Student: Which surface does the binder cover on this EF-hand protein from Necator americanus?

The target sequence is: MGDAVADALEQLTAEQIEQFRKYFNMFDKENKGYIKATQVGQILRTMGQAFEERDLKQLIKEFDTDGSGEIEFEEFAAMVANFVVNSEDNEGLEEELREAFRLYDKEGNGYINVSDLRDILRALDENVSEEELDEMIAEIDTDGSGTVDFDEFMEMMSGE

The starting minibinder, 94 residues long, is: PPSPSTRARELRRKFREFWYELMPLLLKTQGLVEFPVDEFRELVEERPEEVDEEAIEDFFSELSDIFDDAIEELKRLGVDPEDYFRVLFRRLNQ

Folding the sequences together gives this model.
Amino acid sequence: MGDAVADALEQLTAEQIEQFRKYFNMFDKENKGYIKATQVGQILRTMGQAFEERDLKQLIKEFDTDGSGEIEFEEFAAMVANFVVNSEDNEGLEEELREAFRLYDKEGNGYINVSDLRDILRALDENVSEEELDEMIAEIDTDGSGTVDFDEFMEMMSGE
Amino acid sequence: PPSPSTRARELRRKFREFWYELMPLLLKTQGLVEFPVDEFRELVEERPEEVDEEAIEDFFSELSDIFDDAIEELKRLGVDPEDYFRVLFRRLNQ
Repeated sequence: MGDAVADALEQLTAEQIEQFRKYFNMFDKENKGYIKATQVGQILRTMGQAFEERDLKQLIKEFDTDGSGEIEFEEFAAMVANFVVNSEDNEGLEEELREAFRLYDKEGNGYINVSDLRDILRALDENVSEEELDEMIAEIDTDGSGTVDFDEFMEMMSGE
Repeated sequence: PPSPSTRARELRRKFREFWYELMPLLLKTQGLVEFPVDEFRELVEERPEEVDEEAIEDFFSELSDIFDDAIEELKRLGVDPEDYFRVLFRRLNQ
């Protein structure tokens, strides 16, 4: 237990540890030295860290061996390191990309309008021509529908 | 060598980077919106005698700093923060 925690913490920079401490302290305002296990997921989301709920539940079971529901800082930091280190080879979870996609799905229909994607592309490169934008849009909107669903979006994001 | 144009490849790369940078920011701002509501509800319900002006001021000061950082990141990505948070609030209330 302690060796696993120490090993995980050694993979963090001092800056990461300070960041984790800042978020931990926001939930441990009375400085009790622990937070509720049920709060860990919310803290991870606030830190911008993607995770799957069943992975988190498994880690909580491993660290909360007495069933108290209380997680001390070192345990919290080790749990977060597990997600940061183990998931950094993934460019993101599909669910999180879907939420980002939904930000531009203004009507909630499961589609982003090609015009909105064009605006993003134009902002990314001020020297791009409209013909170059047409070419890129054609790569994204393969059926020419004028909209991009999540499957088409994921094909573009997962392209090698 | 016959290949897609260099500009098309560069634009595609920038497009992917935009979304990969937006994704963790979205997760962070979802937490920022949910965090204050849950925290105040717990304090008021579980420890009403500990609700005081100093604790409230400290909470909002910390939240304000984190919120300002998120706004600066959104602006760097070319995202209008008002539109972003309007959409975020609507989705979280569903």

Tutor: A mostly helical surface, edged by loops, that mixes hydrophobic and charged side chains. Every structure and outcome here is computed, and none is measured. The starting design has no reliable pose on the target.

Student: What happens with methionine in place of the binder's Glu46 and histidine in place of Tyr84?

Tutor: That mutant comes out behind the start in the prediction. The changes lie in the first and third helices, but neither design docks convincingly, so contacts cannot explain it.

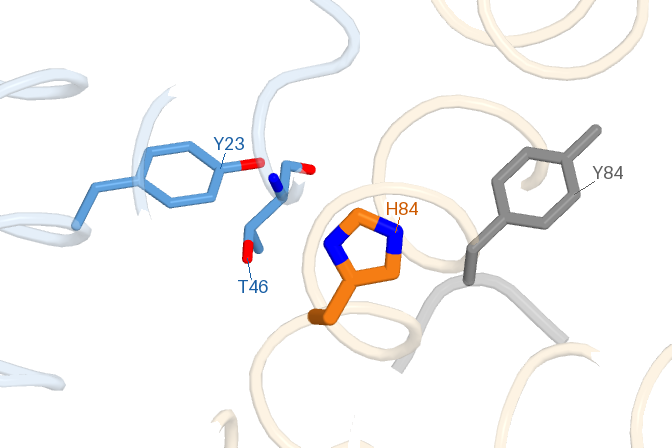
Histidine in place of Tyr84 near the target's Tyr23 and Thr46, with the old binder overlaid on the new pose (old side chain gray, new orange, target residues blue). Only one of the repeated predictions is pictured each time, with dashes for its possible hydrogen bonds; the text counts only contacts that most of the models share.

Student: And lysine in place of Arg16, with leucine in place of Pro24?

Tutor: Predicted affinity is lower than for the start. Both changes are in the first helix, and the pose remains too uncertain to interpret.

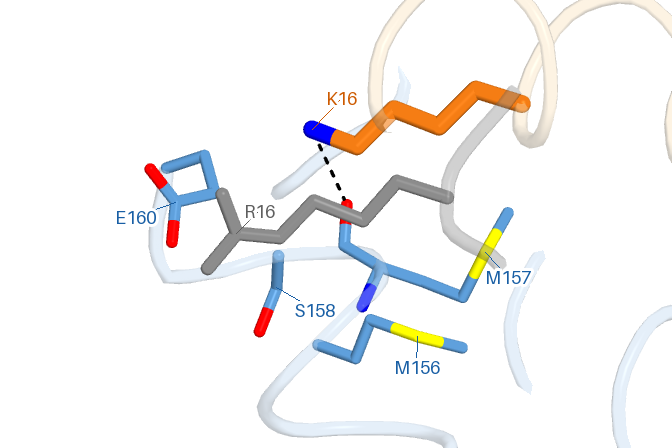
Lysine in place of Arg16, with the old binder overlaid on the new pose and the target's Met156, Met157, Ser158 and Glu160.

Student: Suppose lysine in place of Arg16 comes with tyrosine in place of Pro36.

Tutor: This comes out far ahead in the prediction and becomes the best design so far. A confident pose appears: Lys16 lies against the target's Met157 and hydrogen-bonds to the backbone of Gly159, while Tyr36 only grazes Met26. Removing a proline may steady the first helix, though neither change is tested alone. Both carry forward.

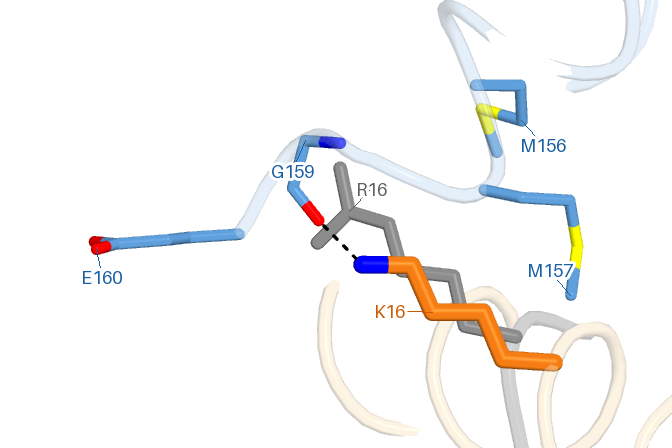
Lysine in place of Arg16, with the target's Met156, Met157, Gly159 and Glu160.

Student: From there, what about arginine in place of Lys28 and methionine in place of Arg91?

Tutor: The pair underperforms in silico. Arg28 keeps a backbone hydrogen bond to the target's Arg45 but trades Met47 and Gly48 for Thr46. In the third helix, uncharged Met91 still touches the target's Glu99 but gives up the salt bridges to it and Glu96, a plausible cost.

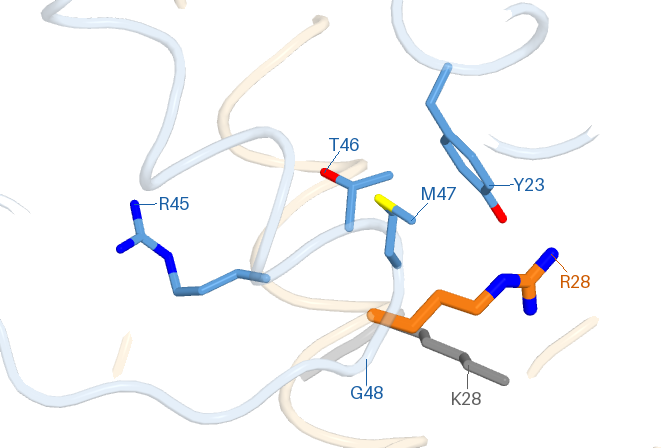
Arginine in place of Lys28, with the target's Tyr23, Arg45, Thr46, Met47 and Gly48.

Student: Lysine in place of Leu27, and valine in place of Glu39?

Tutor: They are predicted to weaken binding greatly. Lys27 gains a salt bridge to the target's Glu96 and a hydrogen bond to the backbone of Gly48, but loses leucine's packing against Arg45 and Ala50. Val39 cannot keep the salt bridge to the target's Lys29. The new polar bonds apparently fail to repay these losses.

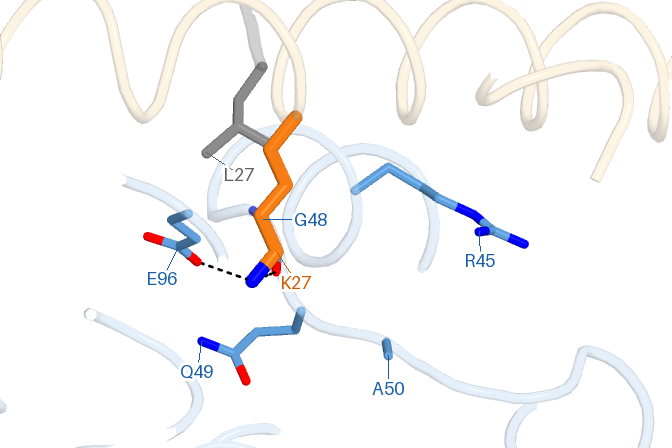
Lysine in place of Leu27, with the target's Arg45, Gly48, Gln49, Ala50 and Glu96.

Student: How about proline in place of Lys14 and valine in place of Leu22?

Tutor: Predicted affinity is far lower, and the pose is no longer reliable. Lys14 normally rests on the target's Leu124 and pairs with Asp125, while Leu22 covers Ala100 and Leu103. Proline disrupts helices and valine suits them less than leucine, so the first helix itself may suffer.

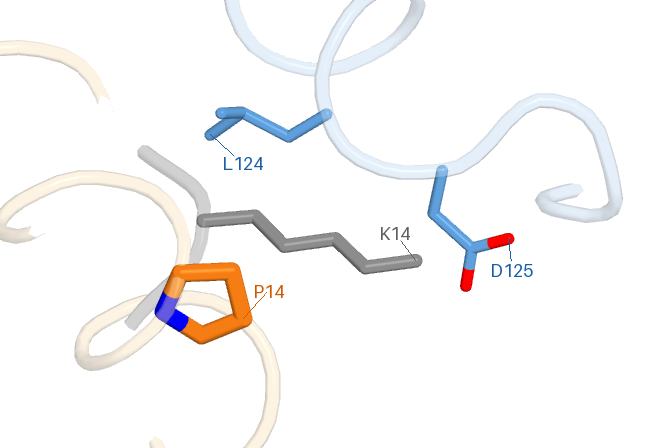
Proline in place of Lys14, with the target's Leu124 and Asp125.

Student: What of tryptophan in place of Arg7 with valine in place of Phe18?

Tutor: The mutant falls far behind in the prediction. Trp7 packs against the target's Val128, Glu132 and Met136, but forfeits salt bridges to Asp125 and Glu132. Val18 keeps the target's Leu124 yet misses Tyr104 and Ile120, probably because it is too short to replace the ring.

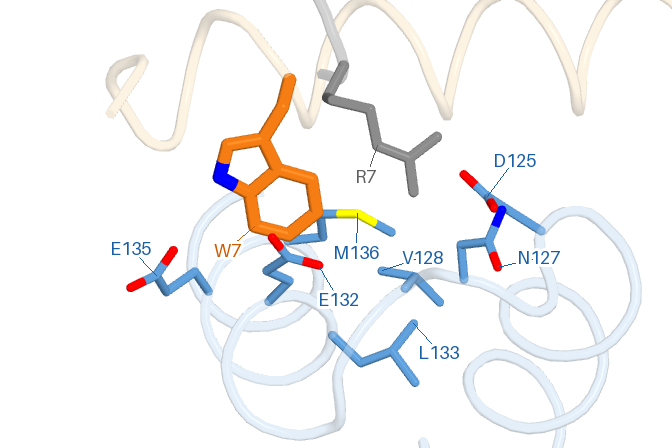
Tryptophan in place of Arg7, with target residues including Asp125, Val128, Glu132 and Met136.

Student: And lysine in place of Gln30, plus leucine in place of Tyr84?

Tutor: That underperforms badly in silico. Position 30 leaves the target's Arg45, which may repel a lysine, and only brushes Glu99. Leu84 scarcely reaches the target's Leu103, where tyrosine packs. Farther away, the binder's Phe15 loses the target's Met136 and Ile140.

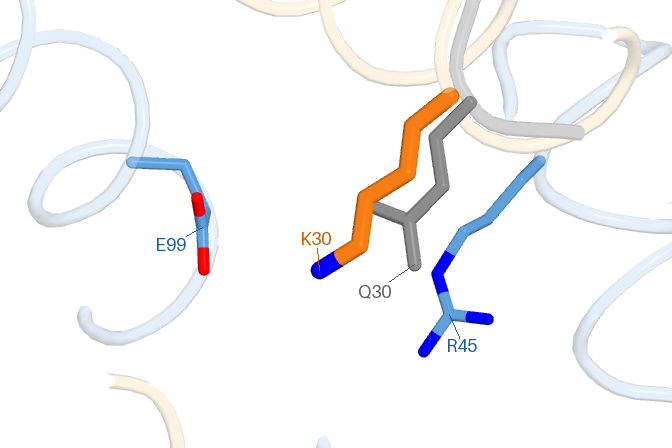
Lysine in place of Gln30, with the target's Arg45 and Glu99.

Student: Isoleucine in place of Leu27, with glutamine in place of Arg91?

Tutor: Binding is predicted to weaken sharply. Ile27 keeps all of leucine's target partners and adds Gln49, so its contacts show no obvious fault. Gln91 loses the salt bridges to the target's Glu96 and Glu99. That again suggests a positive charge is useful there, although isoleucine's branched shape could also cost something.

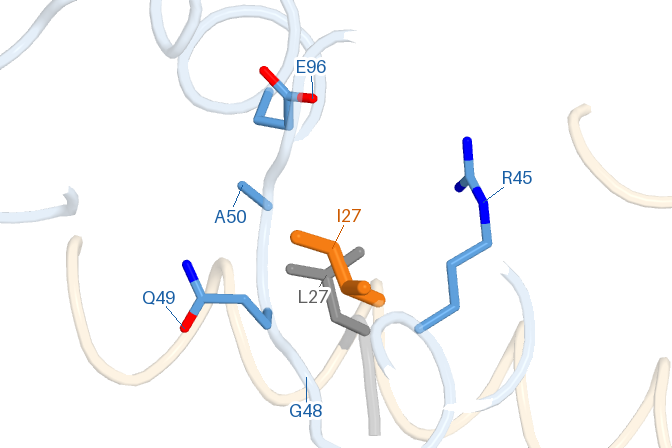
Isoleucine in place of Leu27, with the target's Arg45, Gly48, Gln49, Ala50 and Glu96.

Student: What about leucine in place of Pro24 together with arginine in place of Lys28?

Tutor: This outperforms the best design so far in silico, and both changes carry forward. Leu24 touches the target's Gly48 just as proline does, and Arg28 only skims Arg45 and Thr46, so local contacts don't explain the gain. Losing another proline may let the helix settle: the binder's Leu11 and Phe15 now reach the target's Leu124, and Trp19 reaches Ile112. Each change also appears in an earlier losing mutant, so context seems to matter.

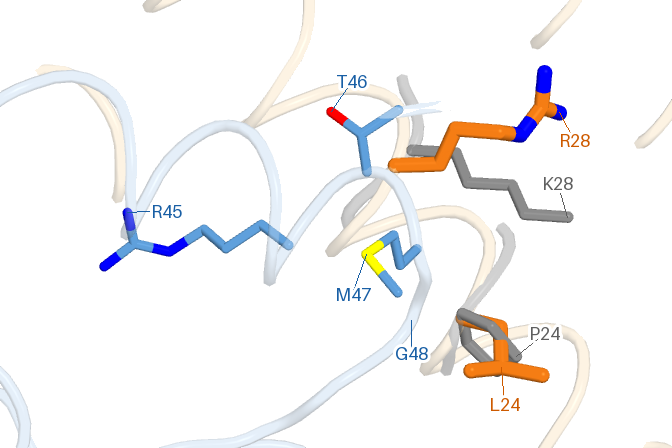
Leucine in place of Pro24 and arginine in place of Lys28, with the target's Arg45, Thr46, Met47 and Gly48.

Student: Building on that, proline in place of Leu32 and histidine in place of Glu34?

Tutor: Predicted affinity is lower. Pro32 still meets the target's Thr46, though it may strain the helix. His34 holds no lasting contact, whereas glutamate packs against the target's Gln42 and forms a salt bridge with Arg45.

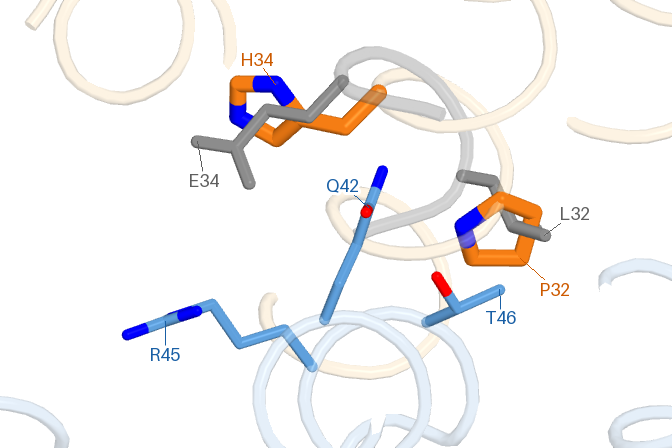
Proline in place of Leu32 and histidine in place of Glu34, with the target's Gln42, Arg45 and Thr46.

Student: Threonine in place of Glu34, and tyrosine in place of Val87?

Tutor: The mutant comes out behind in the prediction. Tyr87 keeps valine's packing against the target's Arg102 and Leu103 and hydrogen-bonds to Glu99. The shorter Thr34 loses the target's Arg45 and hardly meets Gln42. Nearby, the binder's Asp38 and Glu42 lose their bonds to the target's Gln42 and Lys36, so this polar patch may be loosening.

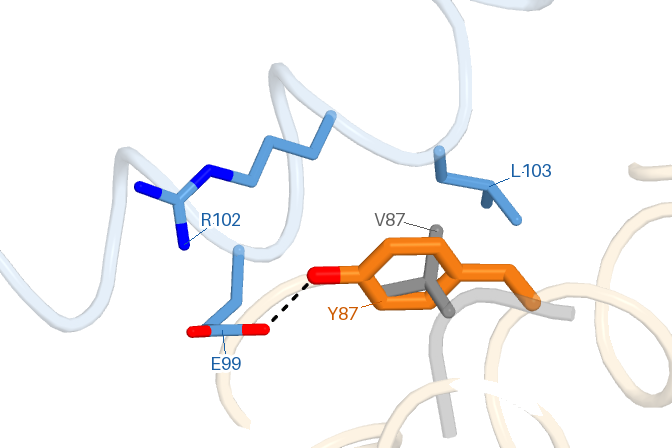
Tyrosine in place of Val87, with the target's Glu99, Arg102 and Leu103.

Student: And glutamine in place of both Arg12 and Glu34?

Tutor: Predicted affinity is about the same, and neither change is kept. Gln12 loses the salt bridge to the target's Glu139 and most contact with Met136. Gln34 stays against the target's Gln42 and hydrogen-bonds to Arg45, suggesting that reach and hydrogen bonding matter more there than charge.

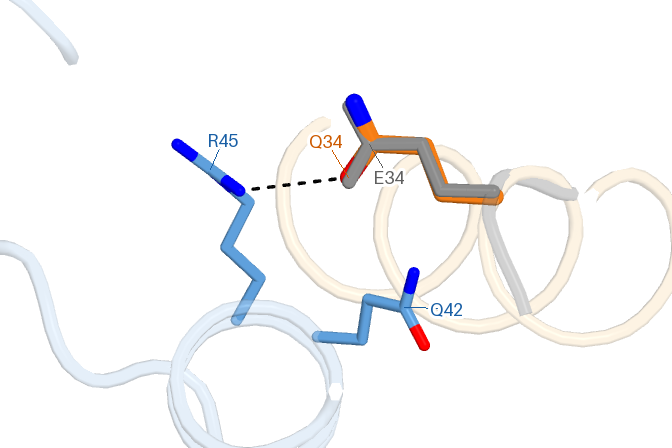
Glutamine in place of Glu34, with the target's Gln42 and Arg45.

Student: What happens with isoleucine in place of Trp19 and valine in place of Tyr20?

Tutor: The prediction puts it far behind. Trp19 fills a hydrophobic pocket formed by the target's Ala100, Tyr104, Ile112, Ile120, Phe153 and Met157, and isoleucine reaches only the last two. Val20 loses tyrosine's hold on the target's Leu97 and Met157. The smaller side chains probably leave this surface underfilled.

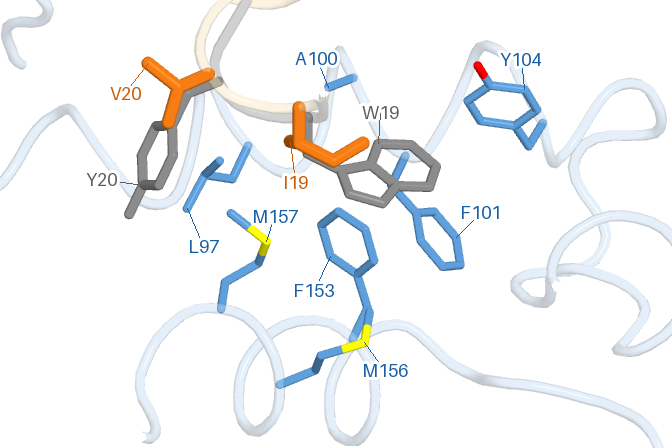
Isoleucine in place of Trp19 and valine in place of Tyr20, with target residues including Leu97, Ala100, Tyr104, Phe153 and Met157.

Student: Valine in place of Gly31, with methionine in place of Arg91?

Tutor: They are predicted to weaken binding. Val31 packs against the target's Thr46, which glycine only grazes, but the binder's Leu24 and Leu27 lose the target's Gly48, perhaps through crowding. Met91 removes a like-charge encounter with the target's Arg45, along with the salt bridge to Glu96.

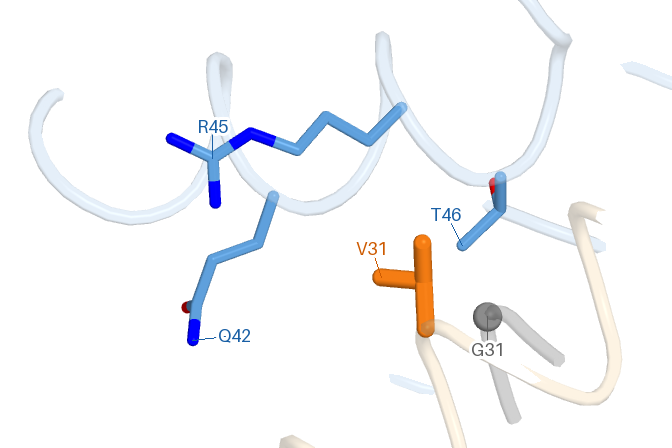
Valine in place of Gly31, with the target's Gln42, Arg45 and Thr46.

Student: Threonine in place of Leu32, and methionine in place of Tyr84?

Tutor: That underperforms in silico. Thr32 slips away from the target's Thr46, and Met84 from its Leu103, leaving only faint contact. Leucine's length and tyrosine's broad ring probably cover these spots better.

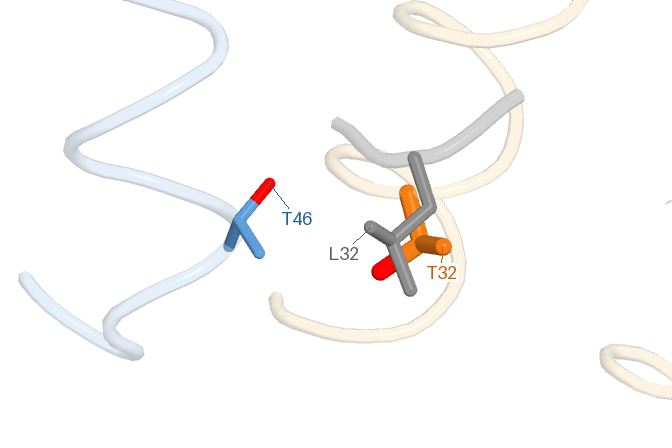
Threonine in place of Leu32, with the target's Thr46.

Student: How about tyrosine in place of Arg12 and aspartate in place of Phe18?

Tutor: Predicted affinity is lower. Tyr12 trades the salt bridge with the target's Glu139 for added packing against Ile140 and Met156 and a hydrogen bond to the backbone of Met136. Asp18 loses the target's Ile120 and barely meets Tyr104. A small, charged side chain on this hydrophobic patch is the likelier culprit.

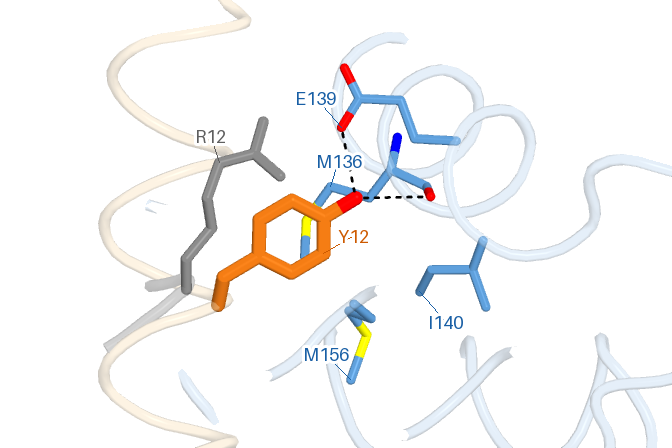
Tyrosine in place of Arg12, with the target's Met136, Glu139, Ile140 and Met156.

Student: And leucine in place of Met23, with tyrosine in place of Glu42?

Tutor: It comes out behind in the prediction. Leu23 keeps the target's Glu96 and Leu97 but misses Leu93, which the longer methionine reaches. Tyr42 loses the salt bridge to the target's Lys36 and finds no stable partner. Either loss could be responsible.

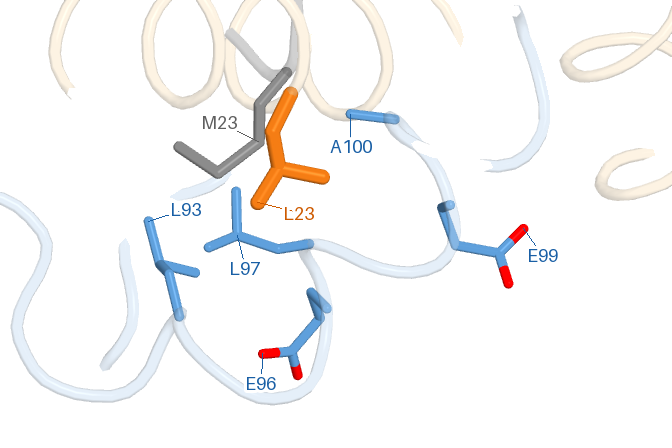
Leucine in place of Met23, with the target's Leu93, Glu96, Leu97, Glu99 and Ala100.

Student: Which design is best overall?

Tutor: The one carrying Lys16, Leu24, Arg28 and Tyr36, which comes out far ahead of the start in the prediction and has a confident interface.

Its sequence is: PPSPSTRARELRRKFKEFWYELMLLLLRTQGLVEFYVDEFRELVEERPEEVDEEAIEDFFSELSDIFDDAIEELKRLGVDPEDYFRVLFRRLNQ

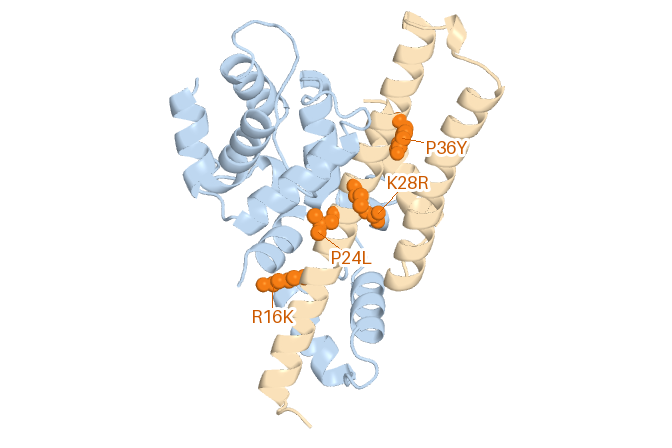
The final complex, with the target pale blue, the binder pale orange and the changed side chains as orange spheres.

Student: So what does this target want from a binder?

Tutor: The predictions favor a long first helix with large hydrophobic side chains. The binder's Leu11, Phe15, Phe18, Trp19, Tyr20, Leu22 and Met23 cover the target's hydrophobic surface, including Leu97, Tyr104, Ile120, Leu124 and Met157. The binder's Leu27 and Leu32 extend that packing, with Val87 and Tyr84 contributing from the third helix.

Around the edge, they favor complementary polar groups: the binder's Arg7 at the target's Glu132, Lys16 at the backbone of Gly159, glutamate or glutamine at position 34 facing Arg45, Glu42 at Lys36, and Arg91 at Glu96. Since changes come in pairs, individual roles remain inferences. The predictions argue against prolines within the first helix, smaller replacements for the aromatic side chains, charges on the hydrophobic face, and removing the positive charge at position 91.